Designing a nanobody against acylphosphatase from Petrotoga mobilis

Target sequence: MVCKRWILYGRVQGVGLRHFLRVHGVRLQLEGYVRNLPDGSVEVVAQGEKEKVLKLKTIILQGNGFSRLEDVQEEDFPIGNYGSFHIEY

Starting nanobody, numbered sequentially like the target: QVQLVESGGGLVQAGGSLRLSCAASGITVSRYAMAWYRQDPGKQRALVARILTIGVTEYDDSVKGRFTISRDNAKNTVHLQMNSLKPEDTAVYYCNAKNFRLNLNYWGQGTQVTVSS

A model of the two together, with the target as the first chain:
């Protein structure tokens, strides 16, 4: 059980990225959330099996074909009660 | 004060190789998205290669398979290995350091790369 937080920079809002990641996060049975931040970035928090969290990271880096990822900040994040992977507003 | 100093440019025959280096001071390269841009006369600088803070690389399609960006955290340097050079690769190449969270953006002075046929 691990939890990671990513902040995604670039053309990441308004391109369907949150919905794309929610679909994959649910499919991977992860807990956590994805949300837009006021500075134009996207926050992703994912908790679950190490292999599944690493899989979501790969999906983030691949993108959805419409996003353009210019940088990513990654950190370990506290284990907690996040619920099923969802879009947070 | 932040300084990015490029080196390794020059004149090379088509098919040859060059290795560009970017020495940074005043910043830690591992905390920045580091990139190489090129500039042709009368045009805006264009991305050639980028290495993200988490180590992931990306390349312009025209250089994929020929160019490799790398970062040496111990020496606080970034490199661009340029193989199978073509006359079209002739340009001024610039090192760029960008921190998106802090909205900081730094540029080097540029180094000339000239590829002759």
């Amino acid at each position: 059980m691990v939890c990671k937080r990513w902040i995604l920079y670039g053309r990441v809002q308004g391109v369907g990225l949150r919905h794309f990641l929610r679909v994959h996060g649910v499919r991977l049975q992860l807990e956590g959330y994805v949300r837009n931040l006021p500075d134009g970035s996207v926050e992703v928090v994912a908790q679950g099996e190490k292999e599944k969290v690493l899989k979501l990271k790969t999906i983030i880096l691949q993108g959805n074909g419409f996003s353009r990822l210019e940088d990513v900040q990654e950190e370990d994040f506290p284990i907690g009660n996040y619920g099923s992977f969802h879009i947070e507003y | 004060q932040v300084q990015l100093v490029e080196s390794g440019g020059g004149l090379v025959q088509a098919g040859g190789s060059l290795r560009l280096s970017c020495a940074a001071s005043g910043i830690t390269v591992s905390r920045y998205a580091m990139a190489w841009y090129r500039q042709d006369p009368g045009k805006q600088r264009a991305l050639v290669a980028r290495i993200l803070t988490i180590g992931v690389t990306e390349y312009d399609d025209s250089v994929k398979g020929r160019f490799t960006i790398s970062r040496d955290n111990a020496k606080n340097t970034v490199h661009l290995q340029m193989n199978s050079l073509k006359p079209e690769d002739t340009a001024v190449y610039y090192c760029n350091a960008k921190n998106f969270r802090l909205n900081l953006n730094y540029w080097g002075q540029g180094t000339q790369v000239t590829v002759s046929s």

Every structure here is a computed model, and every binding outcome is a prediction drawn from such models rather than a measurement.

Design 1. The starting nanobody is our first reference. Its T53, in CDR2, rests against the target's D71 and hydrogen-bonds both to that residue and to the backbone of V72. Is predicted binding worse or better with T53G? Result: Far worse. The model finds no reliable placement for the nanobody. Glycine has no hydroxyl to offer and makes the loop more flexible, so it probably undoes a polar anchor on the target's strand.

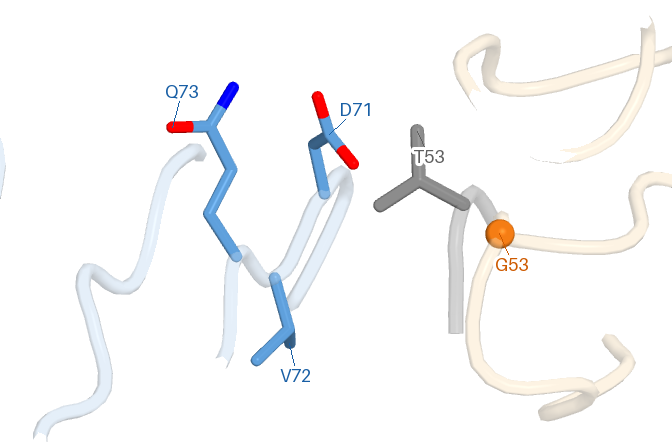
T53G beside target residues D71, V72 and Q73, with the old side chain in gray, the new one in orange and the target in blue. Each close-up shows one of several predicted models, with close polar atoms joined by dashes; the text goes by what most predictions agree on, which may be fewer bonds.

Design 2. Next along CDR2, the binder's I54 lies against the target's V72. Does I54V improve or worsen predicted binding? Result: It worsens it, and the docking becomes uncertain. Valine keeps the branched, nonpolar character but is a carbon shorter, which suggests that reach matters at this hydrophobic contact.

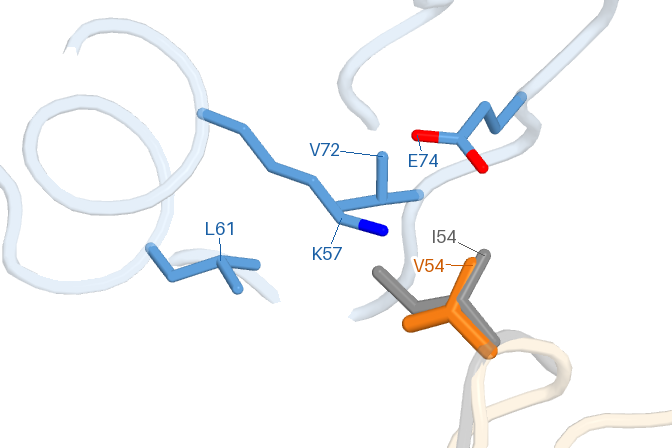
I54V with target residues K57, L61, V72 and E74.

Design 3. The binder's L52, also in CDR2, leans on the target's D71. Should we expect the target to be bound less tightly after L52D? Result: Yes, much less tightly, with no dependable model of the complex. Aspartate gives up nonpolar surface and would bring a negative charge close to the target's acidic E70 and D71. Either could be costly.

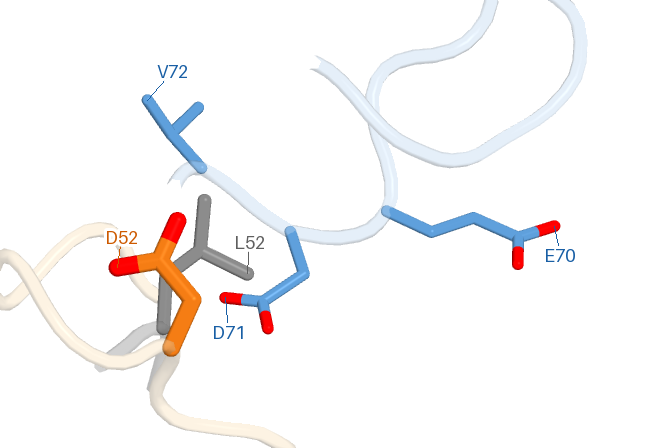
L52D with target residues E70, D71 and V72.

Design 4. In CDR3, the binder's F100 sits against the target's Y9, E70 and D71. Is F100L a neutral change as far as predicted binding goes? Result: No, it is strongly detrimental, and the nanobody has no clear position on the target. Leucine is still hydrophobic, so the likely loss is the flat ring, which suits a surface that includes the aromatic Y9.

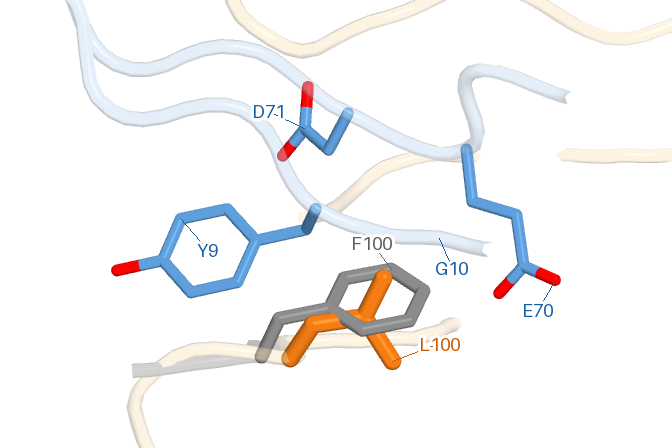
F100L with target residues Y9, G10, E70 and D71.

Design 5. The binder's F100 covers the target's Y9, E70 and D71, while its neighbor R101 only grazes Y9. Is predicted binding worse or better with F100Y and R101V together? Result: Better, and this design becomes the reference. Y100 keeps the ring's contacts and adds a hydrogen bond to the target's E70, while V101 settles against Q73. A hydroxyl suits an acidic partner, and a compact valine may be easier to seat than a flexible arginine, but we cannot divide the credit between the mutations.

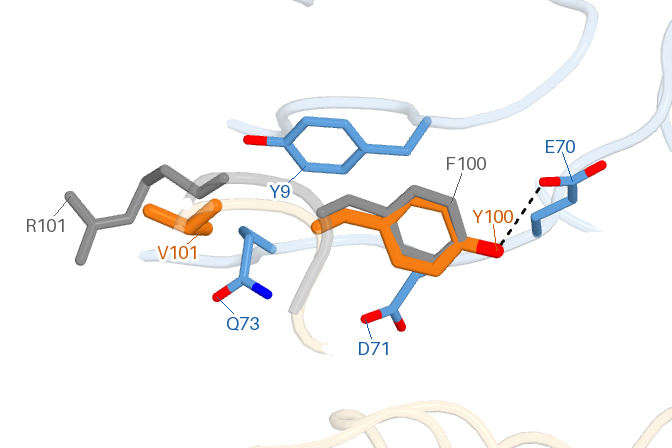
F100Y and R101V with target residues Y9, E70, D71 and Q73.

Design 6. Back in CDR2, the binder's V56 touches L61, on a helix of the target. Can you tell whether V56Y improves or worsens predicted binding? Result: It improves it, so Y56 joins Y100 and V101 in the reference. The partner is still L61. A broad aromatic face plausibly covers that leucine better than valine can.

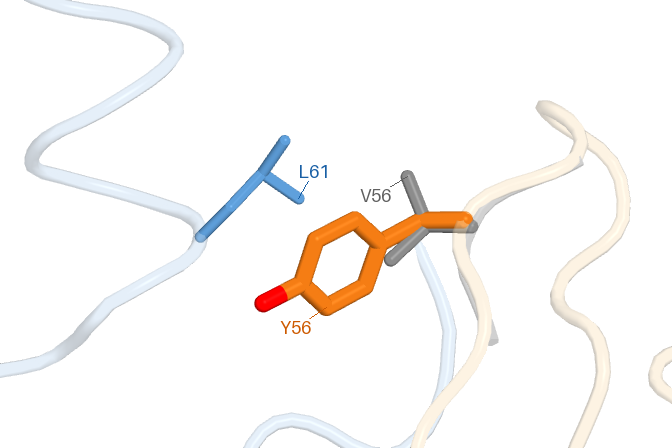
V56Y with target residue L61.

Design 7. The binder's T53 hydrogen-bonds to the target's D71 and V72, and Y100 lies over Y9, E70 and D71, bonding to E70. Is the target predicted to be bound less tightly after T53F and Y100R? Result: Yes, far less tightly, and no trustworthy arrangement emerges. Phenylalanine probably crowds a polar site, while arginine removes the ring at 100. Its positive charge, attractive on paper near acidic residues, does not rescue the pair.

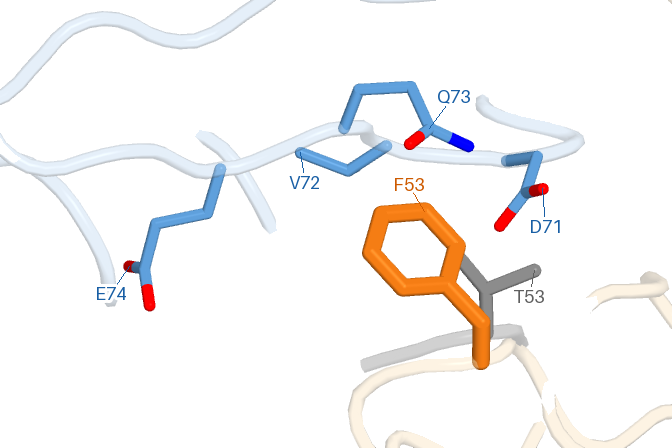
T53F, with the variant laid onto the earlier design's pose, beside target residues D71, V72, Q73 and E74.

Design 8. The binder's T53 and I54 together meet the target's strand at D71 and V72. Is the pair T53Y and I54V neutral for predicted binding? Result: No, it is very detrimental, leaving the binding mode unresolved. Tyrosine has a hydroxyl, but probably holds it too far out to replace threonine's. I54V is already unfavorable alone, so the loss cannot be assigned wholly to position 53.

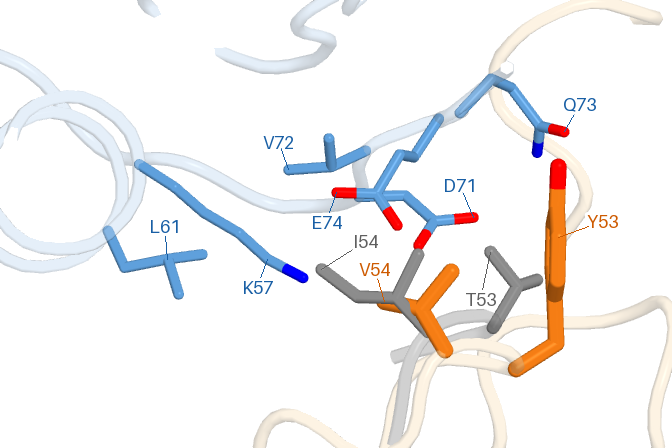
T53Y and I54V, laid onto the earlier design's pose, with target residues K57, L61, D71, V72, Q73 and E74.

Design 9. The binder's Y100 contacts the target's Y9, E70 and D71, with a hydrogen bond to E70. Is predicted binding worse or better with Y100H? Result: Neither; it is about the same, and the reference keeps Y100. Histidine loses D71 but retains Y9 and E70, hydrogen bond included, and the binder's K98 gains a salt bridge to E70. A smaller polar ring seems sufficient, perhaps helped by that new charge pair.

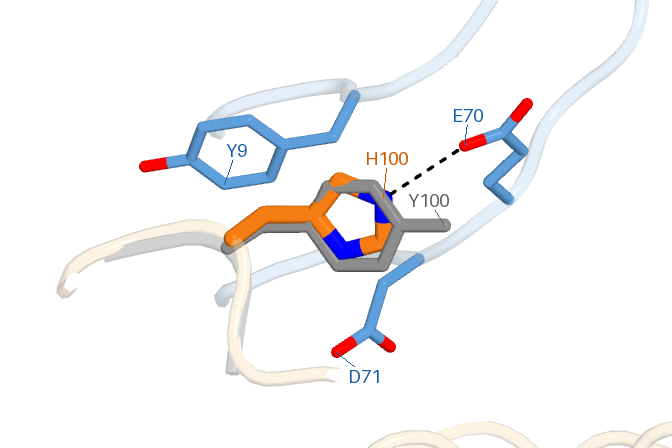
Y100H with target residues Y9, E70 and D71.

Design 10. The binder's Y56 rests on the target's L61. Does Y56L improve or worsen binding in the prediction? Result: It worsens it greatly. L56 still meets L61, and the binder's I54 now reaches it too, so the contacts alone do not explain the drop. The ring's shape may matter more than simply having a hydrophobic side chain here.

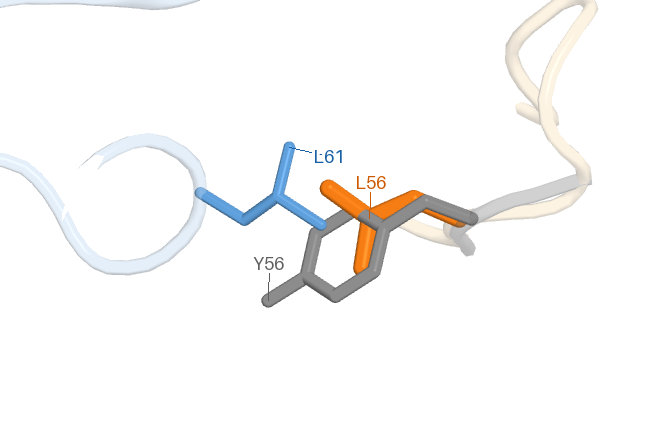
Y56L with target residue L61.

Design 11. In the reference, the binder's R50 in CDR2 lies against the target's E70, and L52 against both E70 and D71. Should we expect looser binding after R50Q and L52R? Result: Yes, much looser, and the model cannot settle on a complex. The pair effectively shifts a positive charge from 50 to 52. That may deprive E70 of a well-placed partner while spoiling leucine's fit, though the effects are not separated.

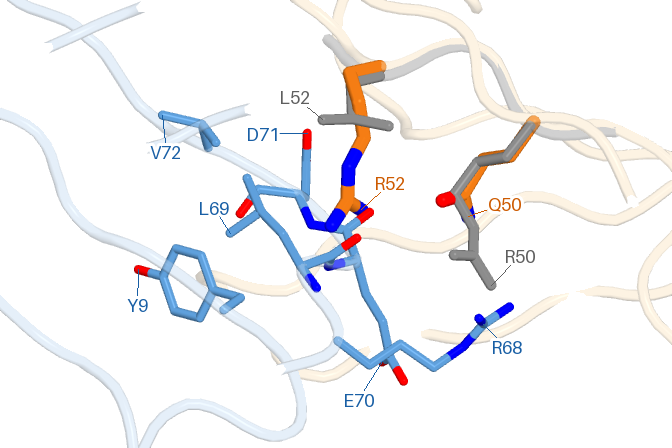
R50Q and L52R, laid onto the earlier design's pose, with target residues Y9, R68, L69, E70, D71 and V72.

Design 12. Again the binder's T53 bonds to the target's D71 and V72, and Y100 spans Y9, E70 and D71. Are T53S and Y100K together a neutral change for predicted binding? Result: No, they are highly detrimental, and the nanobody's placement is unreliable. Serine keeps a hydroxyl but lacks threonine's methyl group, and lysine has no ring. The missing ring would fit the loss with F100L, so we cannot say whether serine alone would be tolerated.

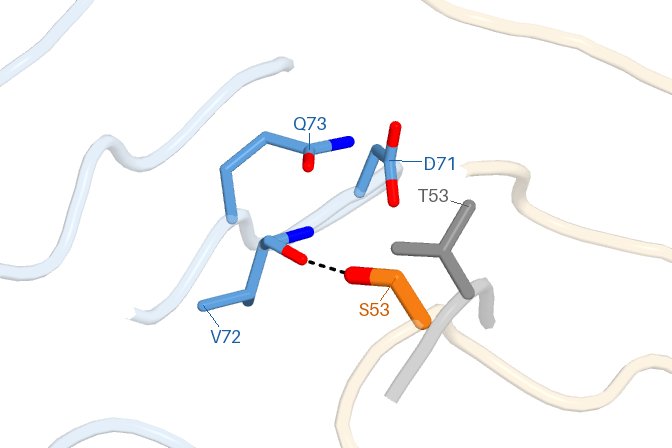
T53S with target residues D71, V72 and Q73.

Design 13. The binder's A33, in CDR1, touches the target's D71, and L52 touches E70 and D71. Is predicted binding worse or better with A33L and L52F? Result: Worse. L33 only brushes E70, while F52 meets L69, D71 and V72. The binder's R50 trades packing on E70 for a salt bridge to it and a hydrogen bond to the L69 backbone, and Y100 reaches G10. However, T53 loses its backbone hydrogen bond and packing with D71. The added bulk seems to shift the interface, and the new contacts apparently do not make up for a disturbed anchor.

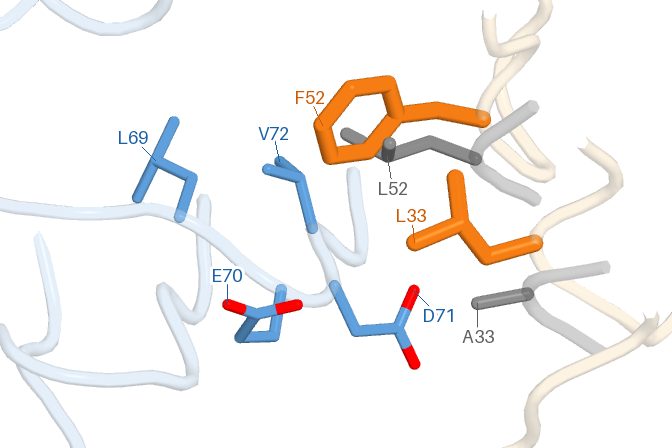
A33L and L52F with target residues L69, E70, D71 and V72.

Design 14. The binder's E58, in CDR2, makes only glancing contact with the target's R68 and L69. Can you tell whether E58Q improves or worsens predicted binding? Result: It improves it greatly, and Q58 is carried into the reference. Glutamine hydrogen-bonds to the backbone of L69, and the binder's I54 gains contact with L61. An amide can donate a hydrogen bond to a backbone carbonyl, which a charged glutamate cannot. Removing a negative charge near this acidic stretch may also help.

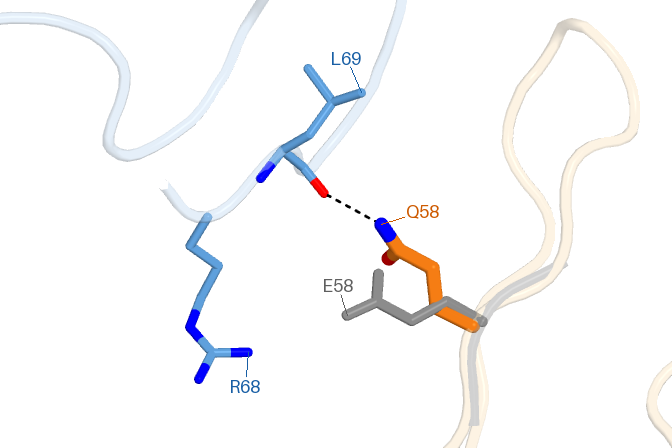
E58Q with target residues R68 and L69.

Design 15. In this reference, the binder's Y56 still covers the target's L61. Is the target predicted to be bound less tightly after Y56T? Result: Yes, less tightly. T56 hardly reaches L61. A short, partly polar side chain probably leaves exposed the surface that the ring covers, though size alone cannot explain the large loss with leucine.

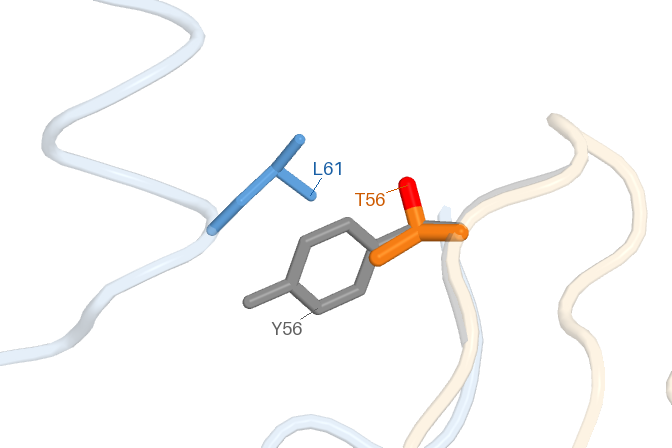
Y56T with target residue L61.

Design 16. The binder's L52 lies on the target's E70 and D71, and Y56 on L61. Is the pair L52T and Y56I neutral as far as predicted binding goes? Result: No, it is strongly detrimental. T52 keeps D71 but loses E70. I56 still touches L61, but the binder's I54 no longer does. Packing appears to thin at both sites, and either mutation could account for much of the loss.

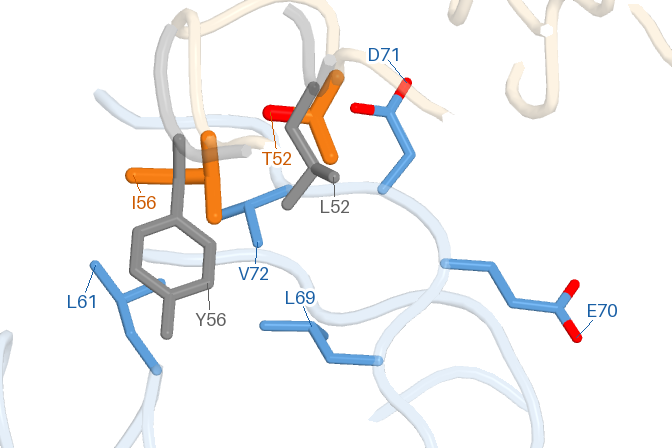
L52T and Y56I with target residues L61, L69, E70, D71 and V72.

Design 17. Consider the binder's L52 alone, against the target's E70 and D71. Is predicted binding worse or better with L52S? Result: Far worse, with no convincing docked structure. Serine is uncharged, so repulsion is not needed to explain a loss here. Leucine's nonpolar bulk and particular shape probably matter in themselves.

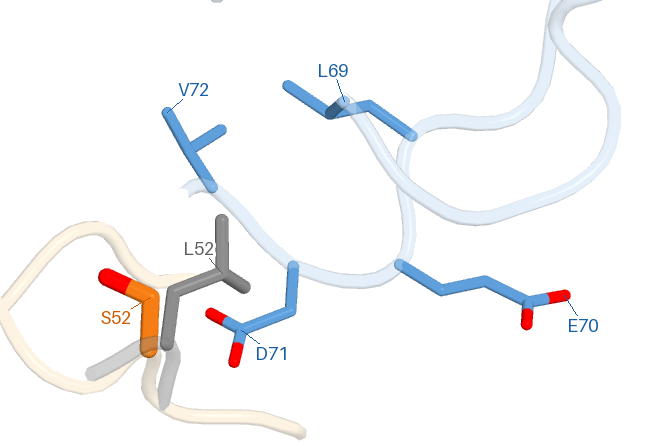
L52S, laid onto the earlier design's pose, with target residues L69, E70, D71 and V72.

The best design overall is design 14, which carries V56Y, E58Q, F100Y and R101V. It is predicted to bind far better than the starting nanobody, and its interface is modelled with confidence.

Final sequence: QVQLVESGGGLVQAGGSLRLSCAASGITVSRYAMAWYRQDPGKQRALVARILTIGYTQYDDSVKGRFTISRDNAKNTVHLQMNSLKPEDTAVYYCNAKNYVLNLNYWGQGTQVTVSS

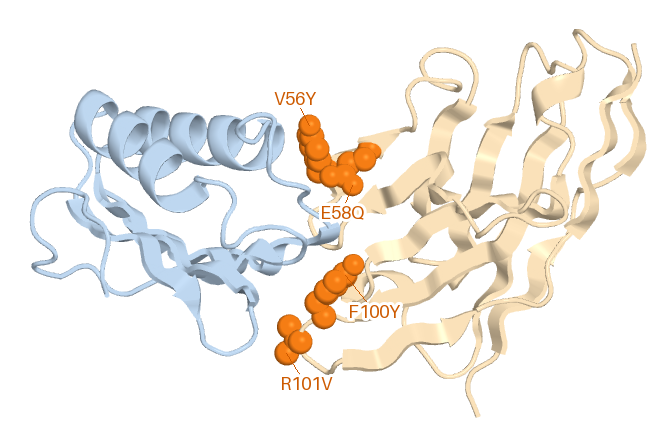
The whole final complex, with the target in pale blue, the binder in pale orange and the side chains that differ from the start as orange spheres.

So what does this target want from a binder? The predictions favor a close fit along its L69 to Q73 stretch, flanked by contacts with Y9 and the helical L61. CDR2 supplies most of this: threonine at 53 to hydrogen-bond with D71 and the V72 backbone, leucine at 52 against E70 and D71, isoleucine at 54 to reach V72 and L61, tyrosine at 56 over L61, and neutral glutamine at 58 to bond with the L69 backbone. In CDR3, they favor a ring at 100 that can also hydrogen-bond to E70, with tyrosine and histidine about equal. The binder's A33, R50 and V101 complete the modelled interface, though none is tested alone.

The predictions argue against replacing the rings at 56 and 100 with nonaromatic side chains, shortening 54, stripping the side chain from 53, making 52 small or acidic, or keeping glutamate at 58. Designs with an aromatic residue at 53, extra bulk at 33 and 52, or a new positive charge at 52 or 100 also fare worse, although each of those involves paired mutations.